The target is a helix-turn-helix protein from an unclassified Bacillus.

Target sequence: MGGDAVKLTLNVEKVKEYMKFKGWDERALAEEMGVSYEQVYRVFRGLRNPGNEFIAKILKTCAGADFEQLFIFDEVLPKGNDDSNINF

Starting antibody Fv, with each chain numbered sequentially: VH: QVQLQESGPGLVKPSETLSLTCTVSGYSLKNYGVWGWIRQPPGKGLEWIGSILNDVPSLYNPSLKTRVTISVDTSKNQFSLKLSSVTAADTAVYYCARLQLVEREERKSSTWTLDIWGQGTMVTVSS VL: QSALTQPPSASGSPGQSVTISCTGTSSDVGNDNYVSWYQQHPGKAPKLMIYEVSKRPSGVPDRFSGSKSGNTASLTVSGLQAEDEADYYCSSNPGSASIVFGGGTKLTVL

Computed backbone of the complex, before any changes:
């Protein structure tokens, strides 16, 4: 299924609510997750989609938060077919 | 207008578990909120017990952490305190409260205040 | 032990000013940390009087003011009135939804 239309993105605002409760900045969150600060930085700014390991780690770190609170399914326009008849 | 009301037994025997409930009116606990428990022994000062963000694991006062649990029941619109293995030192007025986040974008800092309090309920630990 | 130190008592005559101190460390009162103040009359729940060091919630008279210098926050009550007789607590929360209270100050209006 080429150019699939749905991707999983982080609900950054919900994660930030948890971070404010804990008193964590992005570097502290990365440390608690066991990932690089660079990965948190990129995911938070939409520069990178969360991978499976990131998803598992943030769910573990934000214990008690449901998957539906932390993640959003977004549609992605297929690259290279920039016209009005995009199909999914 | 959000209102908070504590309820629970006023007398608890030593070594048992103190269990209190805070009923919230005017706001749904399914929504974002930070809630807390504070106590005050007779004639003494205020002591923060813990805070909870919805159902996310709570923050607890380190001196009480091993004995305290705070939980939320969204179906009853209540949050609760359990304090295990009580002694006479746990005799106090117990308050539930709302923590309000105050953010200042220009300062890039934030603080938590206790802007709404329940009326308090006295709990005596005695045989 | 409380991380925030307040004098156990303070007093003044009607119309005078009284200042209550709250001393901590750079990690709770100093630097960019914020301090709040609560008033508690006997038998009543505390009421928020000052937040963010110096700000007043709606309904709190402007004769209540707050300030901070170094690791010490101060609450000043000017134009002292009989109803100001109460216990006063400072608090801090350096970044998280945890709260540290001072030991409290009993303000007596002579």
């Amino acid at each position: 299924m080429g150019g699939d239309a749905v991707k999983l993105t982080l609900n950054v605002e919900k994660v930030k609510e948890y971070m404010k409760f804990k008193g964590w900045d992005e570097r502290a969150l990365a440390e608690e997750m066991g990932v690089s600060y660079e990965q948190v930085y990129r995911v938070f700014r939409g520069l990178r989609n969360p991978g499976n390991e990131f998803i598992a780690k943030i769910l573990k770190t934000c214990a008690g938060a449901d998957f539906e609170q932390l993640f959003i399914f977004d549609e992605v326009l297929p690259k290279g077919n920039d016209d009005s008849n995009i199909n999914f | 207008q959000v209102q908070l009301q504590e309820s629970g037994p006023g007398l608890v025997k030593p070594s048992e578990t103190l269990s209190l409930t805070c009923t919230v009116s005017g706001y749904s606990l399914k929504n974002y909120g930070v809630w807390g428990w504070i106590r005050q022994p007779p004639g003494k000062g205020l002591e923060w017990i813990g805070s909870i963000l919805n159902d996310v694991p709570s923050l607890y006062n380190p001196s009480l952490k091993t004995r305290v649990t705070i939980s939320v029941d969204t179906s009853k619109n209540q949050f609760s305190l359990k304090l295990s293995s009580v002694t006479a030192a746990d005799t106090a007025v117990y308050y539930c409260a709302r923590l309000q986040l105050v953010e200042r974008e220009e300062r890039k800092s934030s603080t938590w205040t206790l802007d709404i309090w329940g009326q308090g309920t006295m709990v005596t630990v005695s045989s | 032990q409380s991380a925030l130190t307040q004098p156990p008592s303070a007093s003044g005559s009607p119309g005078q000013s009284v200042t209550i101190s709250c001393t901590g460390t750079s990690s709770d009162v100093g630097n960019d940390n914020y301090v709040s103040w609560y008033q508690q009359h006997p038998g009543k729940a505390p009421k928020l009087m000052i937040y963010e060091v110096s700000k007043r919630p709606s309904g709190v008279p402007d004769r209540f003011s707050g300030s901070k210098s170094g690791n010490t926050a101060s609450l000043t009550v000017s134009g002292l009135q009989a109803e100001d007789e109460a216990d006063y607590y400072c608090s801090s929360n350096p970044g998280s939804a945890s709260i540290v209270f001072g030991g409290g100050t009993k303000l007596t209006v002579l």

All structures and effects on binding described here come from computation, not from experiment.

## Heavy S58T and L59Q

Both mutations fall in CDR-H2, where S58 has no lasting contact with the target and L59 rests against the target's F21 and K22. The pair is predicted to destabilize the complex severely. The mutant has no reliable binding mode from which to read contacts. Putting a polar amide beside F21 may cost hydrophobic contact, but the effect cannot be separated from that of S58T.

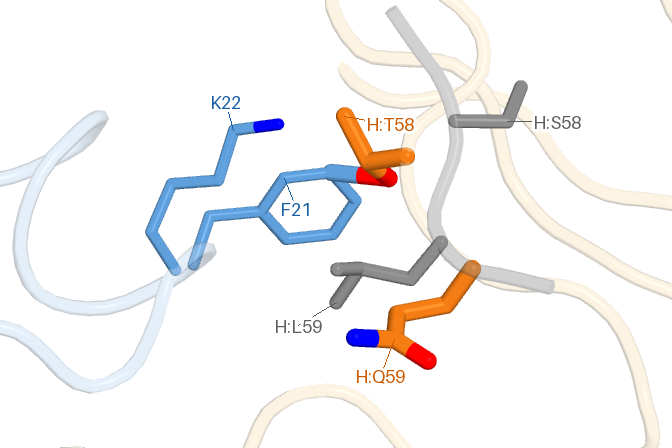
Heavy L59Q and S58T with target F21 and K22, showing old side chains in gray, new ones in orange and target residues in blue. These views use one predicted model apiece and draw its polar contacts as dashes; a bond that most other predictions lack is treated as absent in the text.

## Light G95W

In CDR-L3, G95 only grazes the target's K20 and G23. Tryptophan here is predicted to destabilize the complex greatly, and the antibody's placement becomes uncertain. Glycine takes little room and permits backbone angles that other residues disfavor, so the loop may depend on either property.

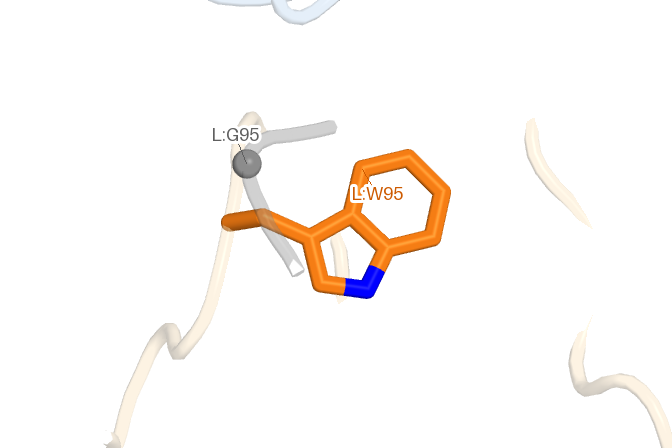
Light G95W, with no target residue near enough to be drawn.

## Heavy S51Y and I52F

This mutant puts two aromatic residues into CDR-H2, where S51 sits against target F21 and I52 brushes the same ring. A large destabilization of the complex is predicted, with no dependable docked arrangement. The added rings may crowd the space that F21 occupies, though either mutation could be responsible.

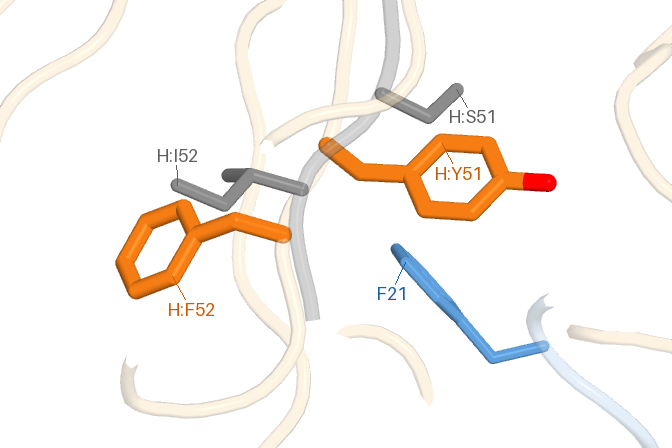
Heavy S51Y and I52F beside target F21.

## Heavy L101D and light A97W

Heavy L101, in CDR-H3, lies against target K20. Light A97, in CDR-L3, touches target F21 and forms a backbone-to-backbone hydrogen bond with it. Together the mutations are predicted to destabilize the complex strongly, and the new contacts are unresolved. Aspartate offers little surface for the lysine's hydrocarbon stem, while tryptophan could push the light-chain backbone out of hydrogen-bonding range. Their separate effects are unknown.

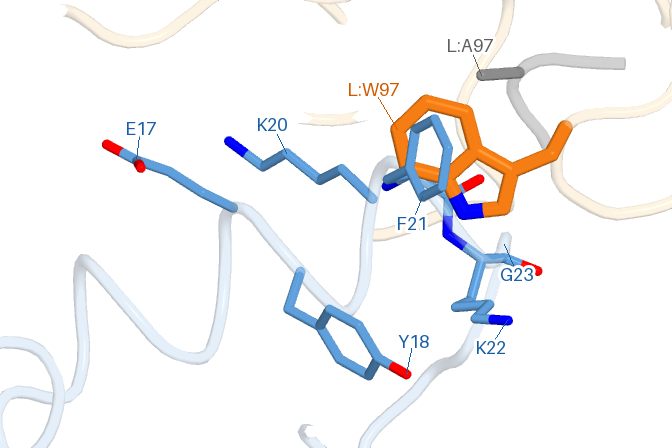
Light A97W overlaid on the parent's pose, with target E17, Y18 and K20 through G23.

## Heavy L59F

L59, which contacts target F21 and K22, now changes on its own to phenylalanine. The prediction is a sharply destabilized complex with no well-defined orientation. Hydrophobicity alone is evidently not enough here. Taken with the earlier glutamine mutant, this suggests that the site suits leucine's particular branched, aliphatic shape.

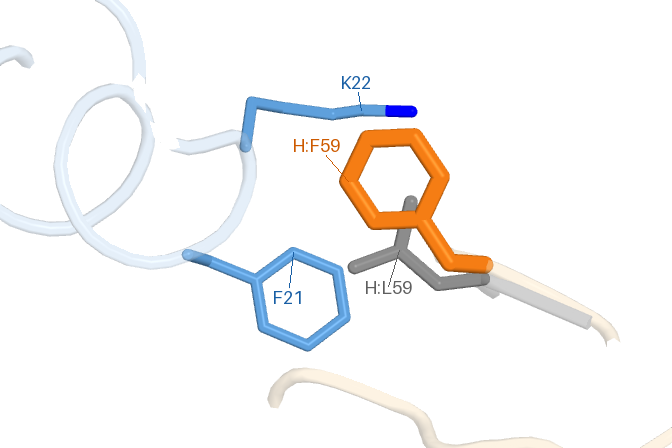
Heavy L59F superimposed on the parent's pose, next to target F21 and K22.

## Heavy E103I

E103 in CDR-H3 lies along target K20 and forms a salt bridge with it. Isoleucine is predicted to destabilize the complex, and the mutant cannot be placed with confidence. An uncharged side chain cannot pair with the lysine's amino group, which is a plausible source of the loss.

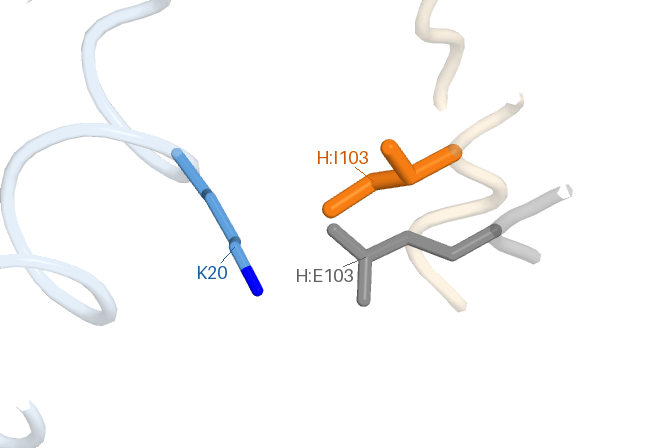
Heavy E103I laid over the parent's pose, with target K20.

## Heavy Y32R

The CDR-H1 residue Y32 leans on target E17. With arginine in its place, the complex is predicted to be heavily destabilized, and no trustworthy binding geometry emerges. Arginine could in principle pair with the glutamate, but the ring's broad surface seems to matter more. The nearby target K14 might also repel a positive charge.

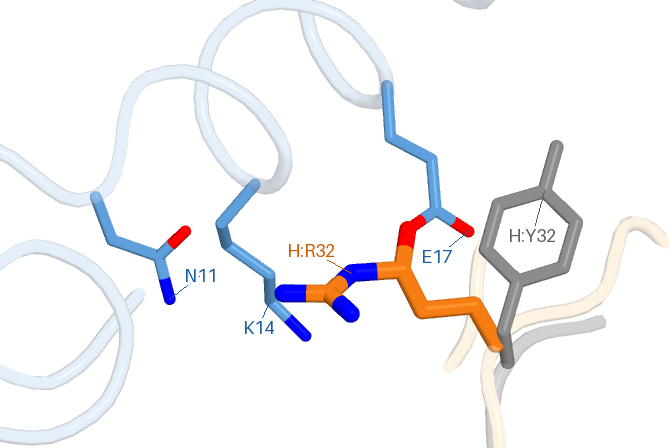
Heavy Y32R with target N11, K14 and E17.

## Heavy L53A and light G95A

Heavy L53 in CDR-H2 contacts target F21, while light G95 is just within reach of target K20 and G23. The double alanine mutant is predicted to destabilize the complex, and its contacts cannot be assigned reliably. Shortening L53 probably uncovers part of F21. Light position 95 may also need glycine, as the tryptophan mutant hinted, so neither mutation can be singled out.

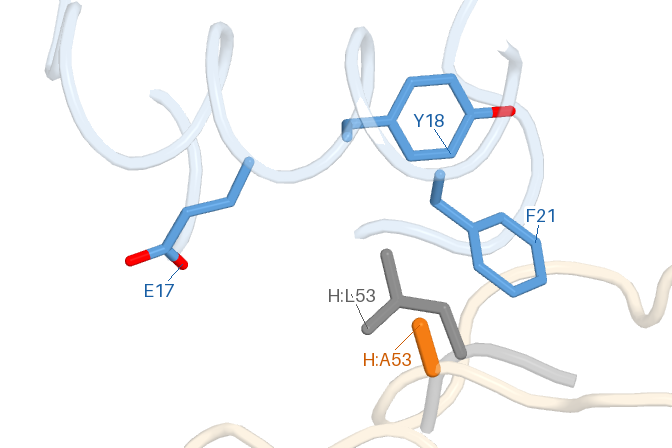
Heavy L53A near target E17, Y18 and F21.

## Heavy S51I

Here S51, a neighbor of target F21, is replaced while heavy I52 stays intact. This single mutation is predicted to destabilize the complex substantially, leaving no clear docking position. Both isoleucine and the earlier tyrosine are much larger than serine, so the likely problem is lack of room beside the target's ring.

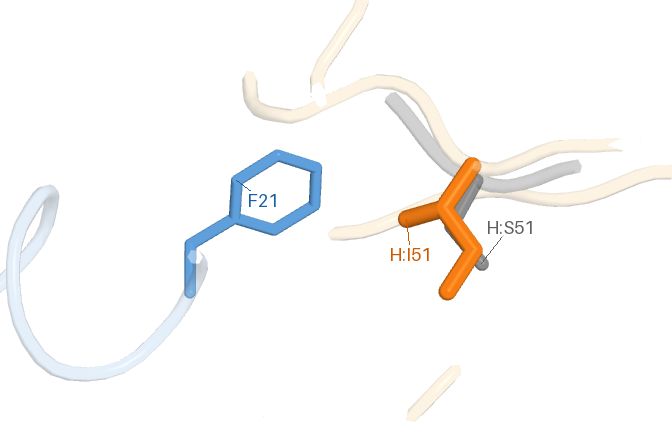
Heavy S51I overlaid on the parent's pose, beside target F21.

## Light V29I

V29 belongs to CDR-L1 and makes no persistent contact with the target. Adding a methyl group here is predicted to destabilize the complex, and the binding mode is left in doubt. Target contacts do not explain the result, although a change in how the light-chain loops fit together is possible.

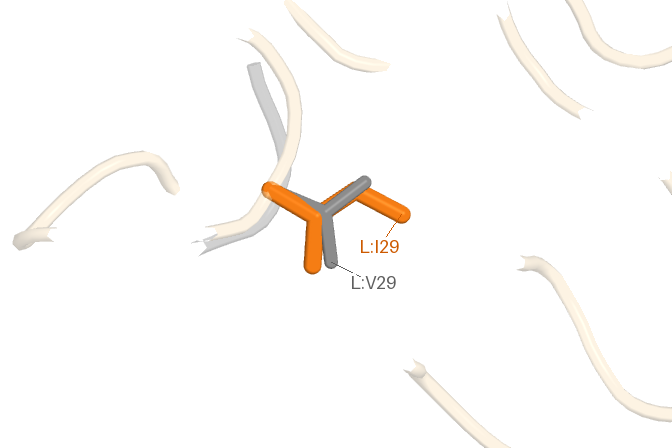
Light V29I placed on the parent's pose, with no target residue close enough to show.

## Heavy L101Y

L101, which lies against target K20, becomes tyrosine. The mutation is predicted to stabilize the complex. Y101 keeps the contact with K20, while heavy E103 no longer lies closely along that lysine. An aromatic face can cover a lysine's hydrocarbon stem and interact favorably with its charge, which may explain the gain and would fit the poor showing of the aspartate-containing mutant. L101Y joins the parent sequence.

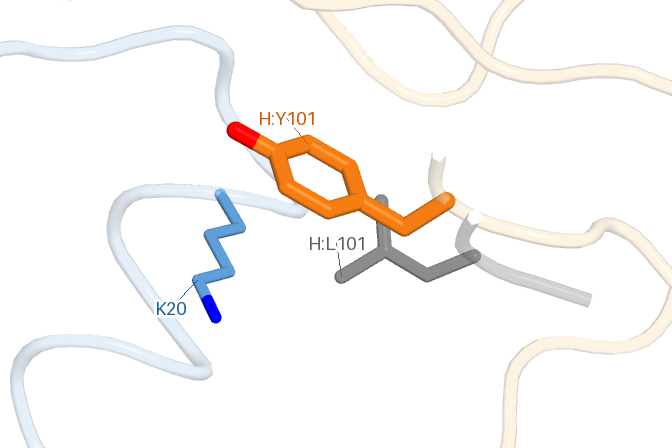
Heavy L101Y next to target K20.

## Heavy V34F and V56I

V34 in CDR-H1 touches target F21, and V56 in CDR-H2 touches target Y18. Enlarging both is predicted to destabilize the complex drastically, and the model settles on no convincing arrangement. Phenylalanine may overfill the space around F21, much as larger residues seem to at heavy position 51. V56I is the milder change chemically, but its own effect is not isolated.

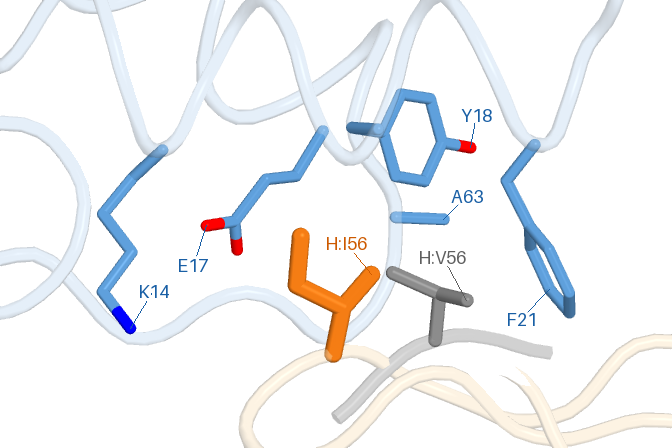
Heavy V56I with target K14, E17, Y18, F21 and A63.

## Heavy V56M and S58A

Both positions lie in CDR-H2, with V56 against target Y18 and S58 making only glancing contact with target F21 in the current parent. Stabilization of the complex is predicted for this pair. M56 retains Y18 and also reaches target C62 and A65, whereas A58 has no sustained target contact. Methionine is longer and more flexible than valine or isoleucine, which probably lets it span the helix and the adjacent loop. Alanine could also contribute through loop shape, so the credit belongs to the pair. Both mutations are carried into the parent sequence.

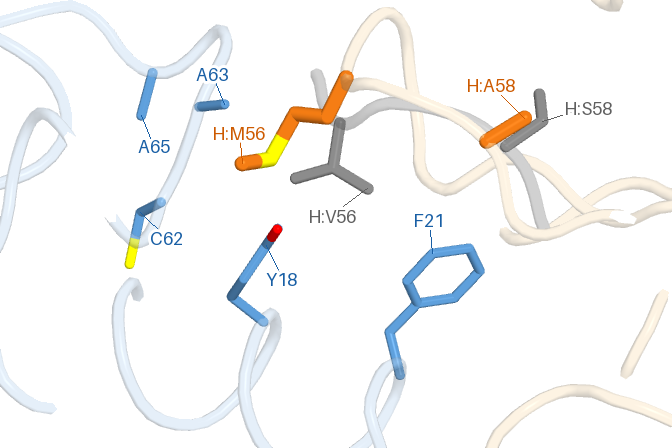
Heavy V56M and S58A with target Y18, F21, C62, A63 and A65.

## Light S98R

S98 in CDR-L3 has no regular contact with the target. Arginine is predicted to leave the stability of the complex essentially unchanged. R98 does not engage the target either, so its bulk and charge are probably accommodated away from the interface. The parent sequence keeps serine.

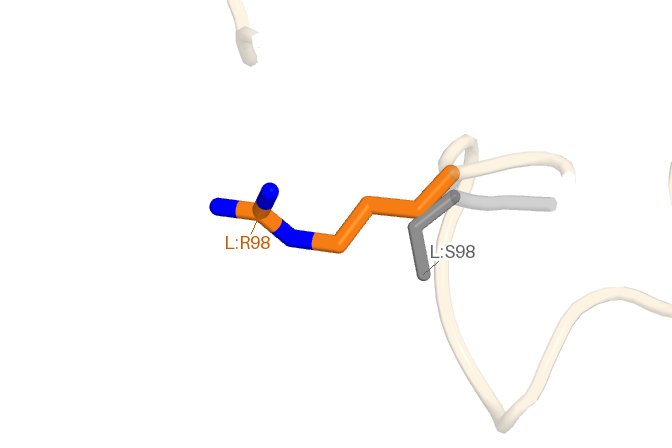
Light S98R, with no target residue within drawing distance.

## Light S96I

S96, also in CDR-L3, sits against target K22. Isoleucine is predicted to destabilize the complex considerably, with no credible bound geometry. A larger, beta-branched side chain may crowd K22 or distort the loop, where the next residue, light A97, hydrogen-bonds to the backbone of target F21.

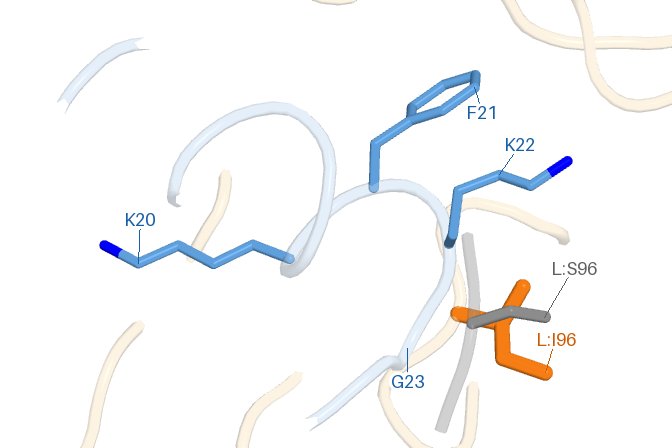
Light S96I with target K20, F21, K22 and G23.

## Heavy P57G

P57 in CDR-H2 rests on target A63. Replacing it with glycine is predicted to stabilize the complex. G57 makes only faint contact with target Y18, F21 and A63, but the neighboring heavy M56 gains a backbone-to-backbone hydrogen bond with target A65. Removing proline's rigid ring probably lets the loop adopt the shape that this bond requires. The mutation is kept.

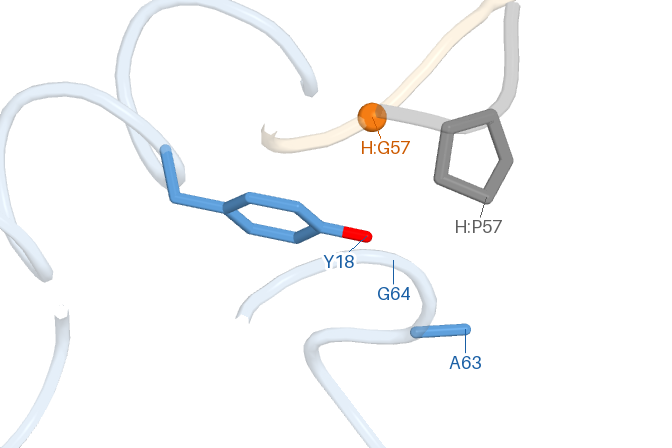
Heavy P57G with target Y18, A63 and G64.

## The resulting design

The best design carries heavy V56M, P57G, S58A and L101Y, with the light chain unchanged. Its complex is predicted to be far more stable than the starting one, although the modelled interface is only moderately certain.

Final sequence: VH: QVQLQESGPGLVKPSETLSLTCTVSGYSLKNYGVWGWIRQPPGKGLEWIGSILNDMGALYNPSLKTRVTISVDTSKNQFSLKLSSVTAADTAVYYCARLQYVEREERKSSTWTLDIWGQGTMVTVSS VL: QSALTQPPSASGSPGQSVTISCTGTSSDVGNDNYVSWYQQHPGKAPKLMIYEVSKRPSGVPDRFSGSKSGNTASLTVSGLQAEDEADYYCSSNPGSASIVFGGGTKLTVL

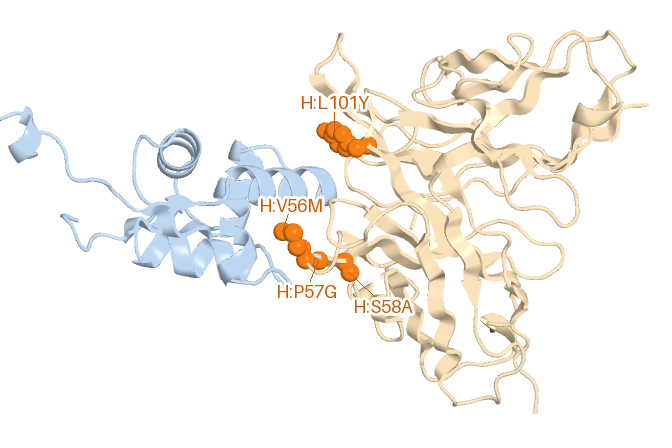
The whole final complex, with the target in pale blue, the binder in pale orange and side chains that differ from the start as orange spheres.

## What the target wants

The predictions favor an interface centered on the target's helical F21, surrounded by heavy V34, S51, L53 and L59 and light A97, which also hydrogen-bonds to its backbone. These positions appear to need small or aliphatic side chains, particularly serine at heavy 51 and leucine at heavy 59. Target K22 is met by that same leucine and the small light S96.

Aromatic rings are favored along the helix's charged residues: heavy Y32 on target E17, and heavy Y101 and W112 on target K20, with W112 also hydrogen-bonding to the lysine's backbone. Glutamate is preferred to isoleucine at heavy 103 in the starting design, though it is not among the final design's main contacts.

Toward the target's A63–A65 loop, the predictions favor reach and flexibility. Heavy M56, followed by glycine and alanine, contacts target K14, Y18 and A65 and bonds to the A65 backbone. Nearby, heavy L53 also touches target Y18, and heavy D55 hydrogen-bonds to target Q69.

The changes to avoid, by these predictions, are extra bulk around target F21 and K22, trading the heavy Y32 ring for a positive charge, and enlarging light G95 or V29, even though those two have little or no direct contact with the target.